An antibody Fv against 7,8-dihydroneopterin aldolase

The starting design was an antibody Fv that lay across a strand and a neighbouring helix of a Sphingobacteriaceae 7,8-dihydroneopterin aldolase.

Target: MAQIIQQVSLEDVRFYSPIGFYEEEQILGNEFFVTVSVSFPFKNPDSEVLENTINYEEIYRILVEVMSPRRKLLESAAEDILNKLVETYSSVQKIDVRIRKSNPPFGGDLANSVVSLHYSKD

Starting design: VH: QVQLVQSGAEVKKPGASVKVSCKASGYTFTEYVMNWVRQATGQGLEWMGWMLPSTGRTGYAQKFQGRVTMTRNTSISTAYMELSSLRSEDTAVYYCARLIFEDIIEGGLYLDVWGQGTTVTVSS VL: QSVLTQPPSVSAAPGQKVTISCSGSSSNIGRYRVYWYQQLPGTAPKLLIYSDDERPSGIPDRFSGSKSGTSATLGITGLQTGDEADYYCGTKSRSPNQLIVFGGGTKLTVL

In silico complex, binder last:
């Protein structure tokens, strides 16, 4: 039986966040690109579907909230984004969170650090 | 009120070293990166490097690598810049300035408060 | 050799308008916010414009900033003799050995 899955994404949202293992990174900031994808069943609009409708602005506010505090580990930011999306969207089947850090301290522009988390509801 | 007060003018001979101090007040010294910038007479601003007071870690402009050392004493909220092997070309006014990280959306680093400057003259 | 290019000097009469340009590249102005510093004769630089076009408290609205692509502009209207100073643009750089880059500076003369 074919099922239509709707995916809504914010791609490569740029942040200059105070996140990094070294304290100077937490003060000087690093450049990050955040991609979030949310998948859910495609349904006709009604009150229940509208209640679970993905709001790009709300996702963006979650990203700002999570990317604003000083952090040592990028993985903790990715986990917080995921947890907040799961809490916010009860009908979501899959969530993908990807954070790319530009110009990591161990190399030049040729090497980027990426953290990805993938969530599936049963 | 945020203030940066620098040590007085210095006259040095070529080959000597100079150490300029910058005393901070009105803010938590260890929470902001200190920068050093110099300006030769009639010339523009030249960025020299940054120093993080909490750890003592530094980053220097390539031109000064090997000749500059930036340090601090956190107990008296004072930053230091030492420049060695002085030449006549090092004659300049040396400024400390506090670095501000702008919010995560706008992305930027700027120097919001500057010391009054320390004139270093290198002559024989 | 400044990374950011500014005209060496500009001049105008009191009451007139002047603009000061700042040209950079995709690795600086094209990527990061632009800042302007005013240096009155014999004094330290002070922050004049931040975040491309914002004024710190105490800076009159006749000072304005703008940015387009890899270039930025400082505008000054209603020129006063007290505006005679050197003006520098500055921004963050992607280079690990050059956190802050400045323009070469523009000397404003009010005739």
């Amino acid at each position: 039986m074919a099922q239509i899955i709707q995916q809504v994404s914010l791609e490569d949202v740029r942040f200059y966040s105070p996140i990094g293992f070294y304290e100077e990174e937490q003060i000087l900031g690093n450049e990050f690109f955040v991609t979030v994808s949310v998948s859910f069943p495609f349904k006709n609009p009604d009150s229940e579907v509208l209640e679970n409708t993905i709001n790009y602005e709300e996702i963006y506010r979650i990203l700002v909230e999570v990317m604003s505090p000083r952090r040592k580990l990028l993985e903790s930011a990715a986990e917080d984004i995921l947890n907040k999306l799961v809490e916010t969207y009860s009908s979501v089947q899959k969530i993908d969170v990807r954070i790319r850090k530009s110009n990591p301290p161990f190399g030049g522009d040729l090497a980027n650090s990426v953290v990805s988390l993938h969530y599936s509801k049963d | 009120q945020v203030q940066l007060v620098q040590s007085g003018a210095e006259v040095k001979k070529p080959g000597a070293s100079v150490k300029v101090s910058c005393k901070a007040s009105g803010y938590t010294f260890t929470e902001y990166v200190m920068n050093w910038v110099r300006q030769a007479t009639g010339q523009g601003l030249e960025w020299m490097g940054w120093m993080l007071p909490s750890t003592g870690r530094t980053g220097y402009a390539q031109k000064f690598q090997g000749r500059v050392t930036m340090t601090r004493n956190t107990s008296i909220s004072t930053a230091y810049m030492e420049l060695s092997s002085l030449r006549s070309e090092d004659t300049a006014v040396y400024y400390c300035a506090r670095l501000i990280f702008e919010d995560i959306i706008e992305g930027g680093l700027y120097l919001d408060v500057w010391g009054q400057g320390t004139t270093v003259t290198v002559s024989s | 050799q400044s990374v950011l290019t500014q005209p060496p000097s500009v001049s105008a009469a009191p009451g007139q308008k002047v603009t000061i340009s700042c040209s950079g590249s995709s690795s600086n102005i094209g990527r990061y916010r632009v800042y302007w510093y005013q240096q009155l004769p014999g004094t330290a630089p002070k922050l004049l414009i931040y975040s491309d076009d914002e004024r710190p408290s105490g800076i009159p609205d006749r000072f304005s900033g703008s940015k387009s692509g890899t270039s930025a502009t400082l505008g000054i209207t209603g020129l006063q003799t007290g505006d005679e100073a050197d003006y520098y643009c500055g921004t963050k750089s992607r280079s690990p050995n050059q956190l802050i880059v400045f323009g070469g500076g523009t000397k404003l003369t009010v005739l």

Numbering is sequential along each chain. Heavy-chain V33, W50 and L52 covered the target helix bearing E23, E24, I27 and L28, while heavy-chain S54 and R57 engaged its glutamates. In CDR-H3, heavy-chain I104 lodged between target F15, Y16 and S17 and a second helix, pairing its backbone with that of Y16. The light chain added packing on target Y16 and salt bridges. All structures and binding changes here were computed, not measured. Each mutant was built from and compared with the reference, the best design up to that point.

Heavy-chain F101R, in CDR-H3, was predicted to strengthen binding and became the reference. The phenylalanine had rested against target Y16 and L28. Arginine kept L28, exchanged Y16 for P18, and hydrogen-bonded to the I27 backbone. Its advantage probably lay in combining a long stem for packing with a hydrogen-bonding tip.

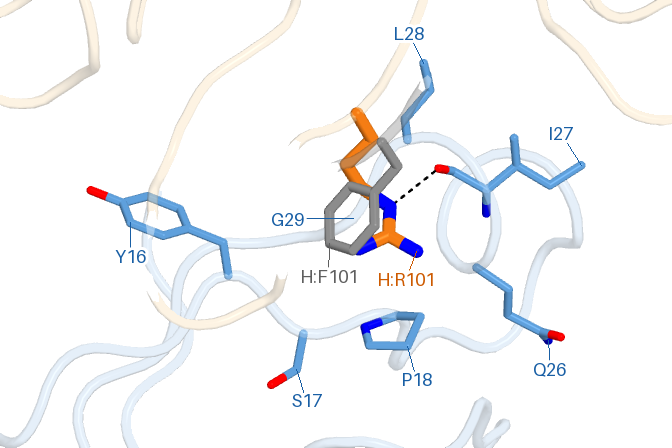
Heavy-chain F101R near target Y16, P18, I27 and L28, with the old side chain gray, the new one orange and target residues blue. The close-ups each come from a single predicted structure, whose polar contacts are dashed; the text follows the consensus of the predictions, so the two can differ.

Light-chain Y32N/L99V left predicted binding essentially unchanged and was not kept. The CDR-L1 asparagine only grazed target Y16, where tyrosine had packed, and the CDR-L3 valine lost a marginal contact with target L28. Neither original side chain seemed indispensable.

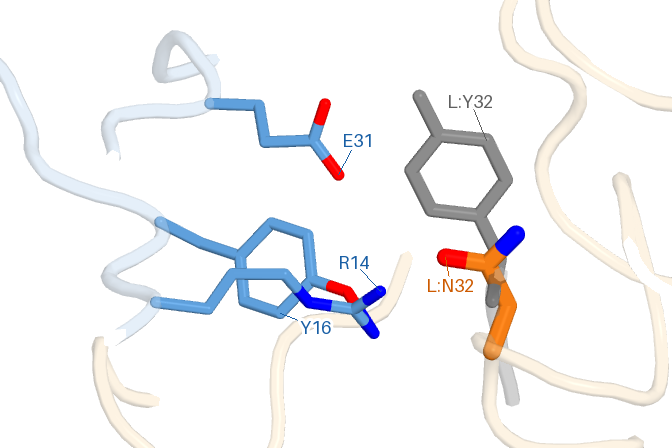
Light-chain Y32N beside target R14, Y16 and E31.

Heavy-chain S54L/R101E underperformed the reference in silico. Leucine in CDR-H2 lost the serine's hydrogen bond to target E23, and glutamate kept only glancing contacts where arginine had packed and bonded. A carboxylate cannot donate a hydrogen bond to a backbone carbonyl, although either swap could have been responsible.

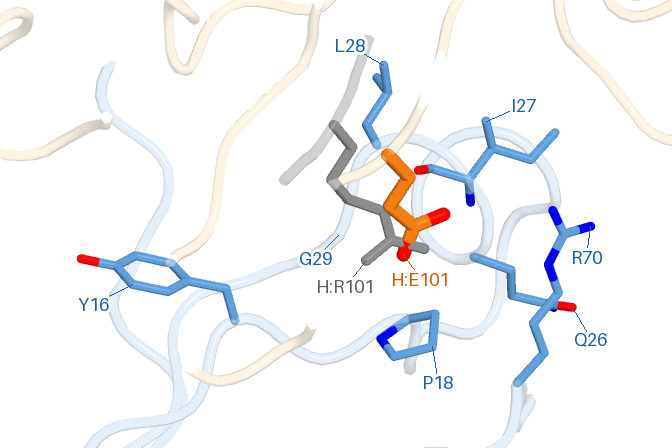
Heavy-chain R101E among target P18, Q26, I27, L28 and R70.

With heavy-chain S54Y, predicted binding was about the same, and serine stayed. The ring packed against target E23 in place of the hydrogen bond, apparently an even trade.

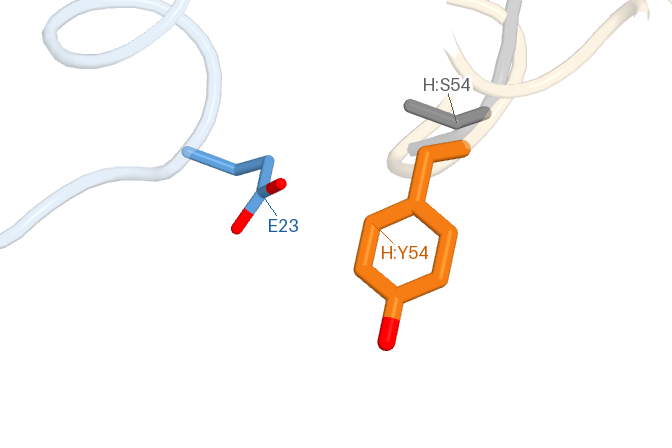
Heavy-chain S54Y next to target E23.

Heavy-chain T55Y/R57K roughly matched the reference in silico and was set aside. Lysine preserved the packing and salt bridge with target E24, suggesting that either cation would serve. Tyrosine, despite its size, merely brushed target E23 and E24, whereas threonine had packed on E23.

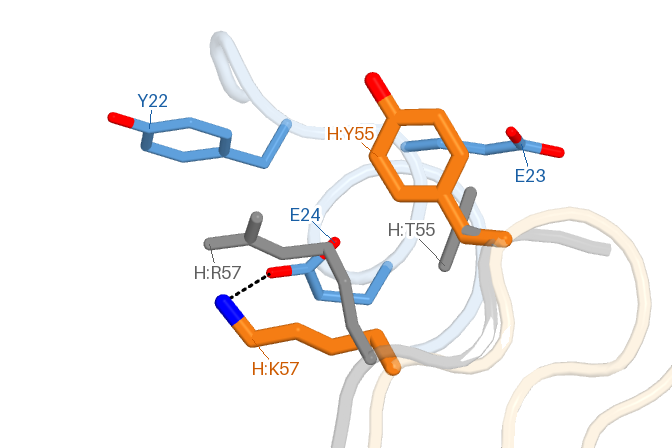
Heavy-chain T55Y/R57K with target Y22, E23 and E24.

The mutant combining heavy-chain E106F with light-chain R31G was predicted to bind more tightly, and both swaps were carried forward. Phenylalanine, like the glutamate before it, only skimmed target Y16. Glycine retained a backbone hydrogen bond to Y16 but gave up the salt bridge to target E31, and light-chain R94 came near the like-charged target R14. These contacts did not explain the gain.

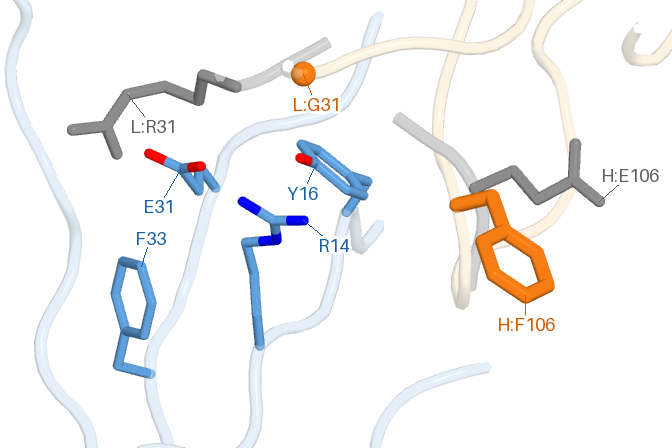
Heavy-chain E106F and light-chain R31G around target R14, Y16, E31 and F33.

Predicted binding was reduced by heavy-chain S54G/G107Y. The hydrogen bond to target E23 disappeared, while the CDR-H3 tyrosine, replacing a glycine that hardly met the target, packed along target R14, F15 and Y16 and bonded to the R14 backbone. Light-chain G31 switched its backbone bond from target Y16 to R14, and light-chain Y32 lost its packing. The new contacts may have displaced better ones.

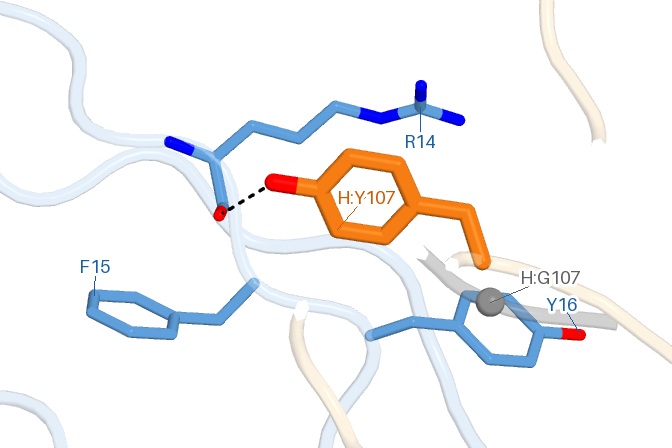
Heavy-chain G107Y alongside target R14, F15 and Y16.

Heavy-chain V33Y/R101L was predicted to weaken binding greatly. The mutant could not be placed reliably on the target, so its contacts were unknown. Tyrosine may have been too bulky where the CDR-H1 valine met target L28, and a leucine side chain could not reproduce arginine's hydrogen bond to target I27.

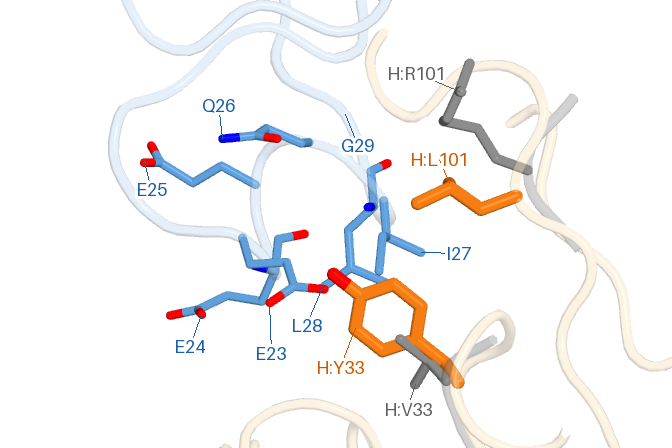
Heavy-chain V33Y/R101L laid onto the earlier design's pose, beside target E23 through G29.

Heavy-chain T30R together with light-chain Y32D underperformed badly in silico. Arginine lost threonine's faint contact with target E23, and aspartate scarcely reached target Y16. Since asparagine had surrendered the same packing without evident cost, the new charges were plausible culprits, though neither swap was tested alone.

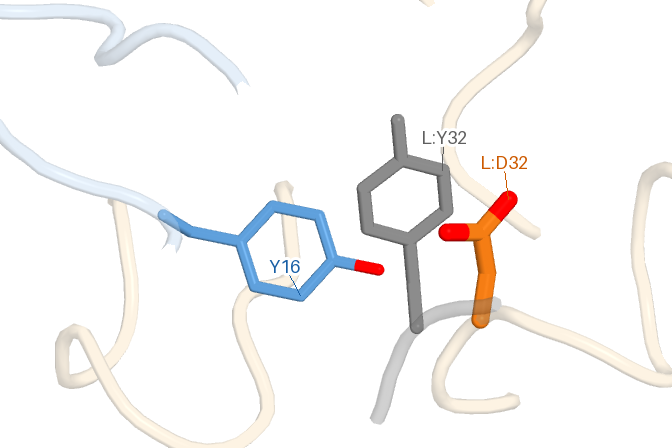
Light-chain Y32D near target Y16.

The heavy-chain G107P mutant was predicted to bind far more weakly. Proline packed against target Y16, which glycine had only grazed, so the contacts offered no explanation. Its ring may have restricted a backbone conformation that CDR-H3 needed.

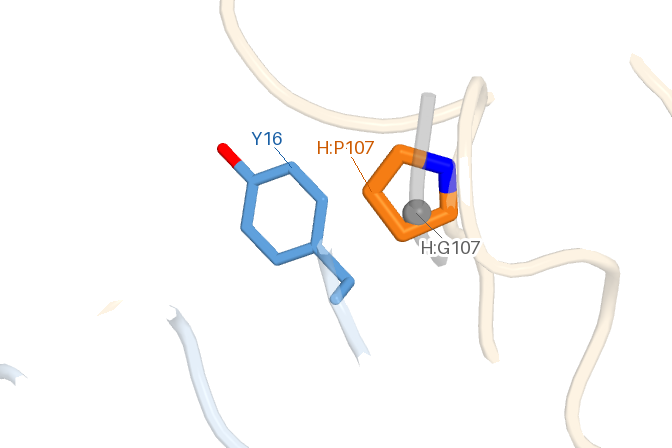
Heavy-chain G107P beside target Y16.

Heavy-chain L109D, also in CDR-H3, sharply reduced predicted binding. Leucine had leaned on target L28, whereas aspartate found no lasting partner. Heavy-chain L52 also lost its packing on target E23, and the light-chain G31 bond again moved to target R14. A charge was probably costly beside this hydrophobic patch.

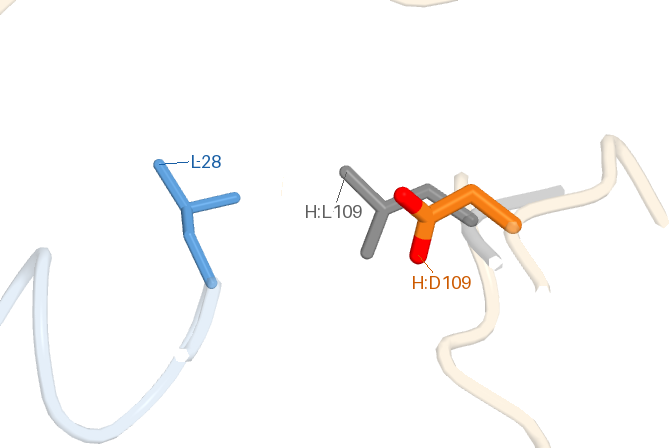
Heavy-chain L109D with target L28.

Heavy-chain E31D made no appreciable difference to predicted binding, and the reference stood. Both acids sat at the fringe of the interface in CDR-H1, just brushing target I27, so shortening the side chain presumably mattered little.

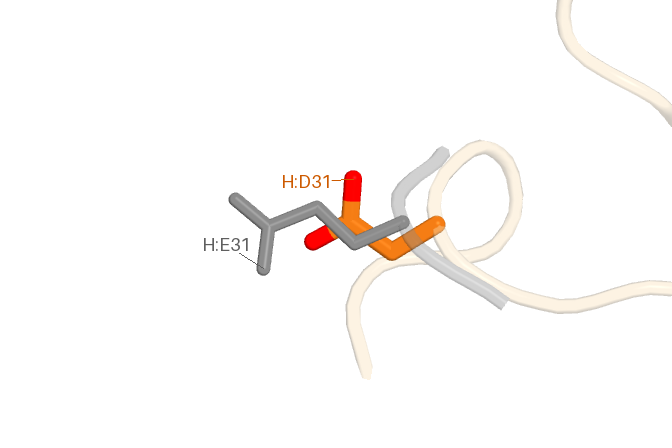
Heavy-chain E31D, with no target residue close enough to draw.

For heavy-chain W50M/L109D, predicted binding was greatly reduced. Methionine kept tryptophan's contact with target L28 but left E24 for target P105 and F106. Aspartate made only slight contacts, and heavy-chain I104 stopped packing on target F15 and M67. The aspartate alone had already caused a large predicted loss, leaving methionine's share uncertain.

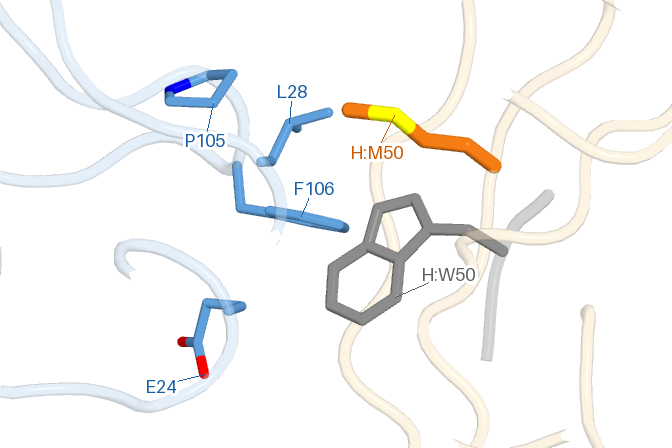
Heavy-chain W50M among target E24, L28, P105 and F106.

Heavy-chain V33L with light-chain I100L outperformed the reference in silico and replaced it. Valine had by then been packing only on target L28, and the longer leucine reached I27 as well. Light-chain position 100 made no persistent target contact before or after, but light-chain R94 gained a hydrogen bond to target Y16. Fuller coverage of the helix was a plausible cause, although the swaps were not separated.

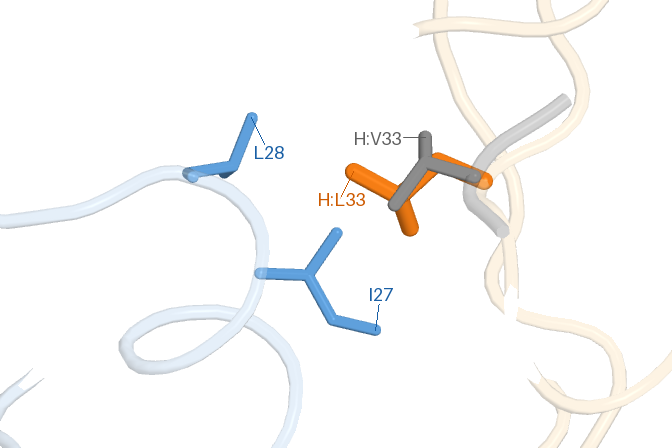
Heavy-chain V33L next to target I27 and L28.

Heavy-chain R101Q/I105W was predicted to bind much more weakly. Glutamine lost arginine's packing and its bond to the target I27 backbone, while tryptophan settled on target V64 instead of F15. Heavy-chain L99 and I104 lost their packing on target L28 and M67, respectively. Any relief from removing a positive charge near target R70 was apparently outweighed.

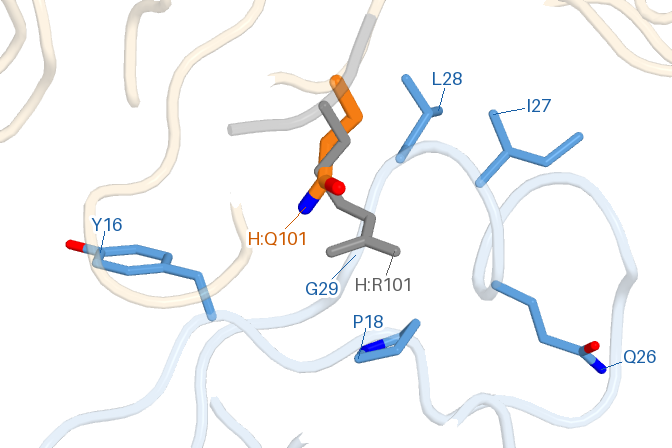
Heavy-chain R101Q near target Y16, P18, I27 and L28.

The best design carried heavy-chain V33L/F101R/E106F and light-chain R31G/I100L. It was predicted to bind far more tightly than the start, with moderate confidence in the modelled interface.

Final design: VH: QVQLVQSGAEVKKPGASVKVSCKASGYTFTEYLMNWVRQATGQGLEWMGWMLPSTGRTGYAQKFQGRVTMTRNTSISTAYMELSSLRSEDTAVYYCARLIREDIIFGGLYLDVWGQGTTVTVSS VL: QSVLTQPPSVSAAPGQKVTISCSGSSSNIGGYRVYWYQQLPGTAPKLLIYSDDERPSGIPDRFSGSKSGTSATLGITGLQTGDEADYYCGTKSRSPNQLLVFGGGTKLTVL

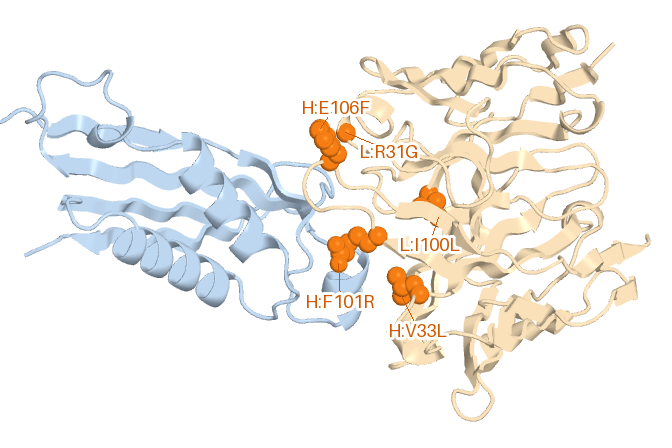
The final complex, with the target pale blue, the binder pale orange and side chains that differ from the start as orange spheres.

Overall, the predictions favored a hydrophobic cover over target I27 and L28, supplied by heavy-chain L33, W50, L52, L99 and L109, with arginine at heavy-chain 101 to pack and bond to the backbone. The acidic target E24 was matched by a cation at heavy-chain 57, and E23 by serine or tyrosine at heavy-chain 54. Along the strand, the favored designs kept aliphatic heavy-chain I104 and I105 on target F15, and backbone bonds from heavy-chain 104 and light-chain 31 to target Y16, although I104 itself was never varied.

The clearest things to avoid were aspartate at heavy-chain 109 and proline at heavy-chain 107. On the less certain evidence of paired swaps, the predictions also disfavored replacing heavy-chain R101, putting tyrosine at heavy-chain 33 or 107, and placing an acid at light-chain 32.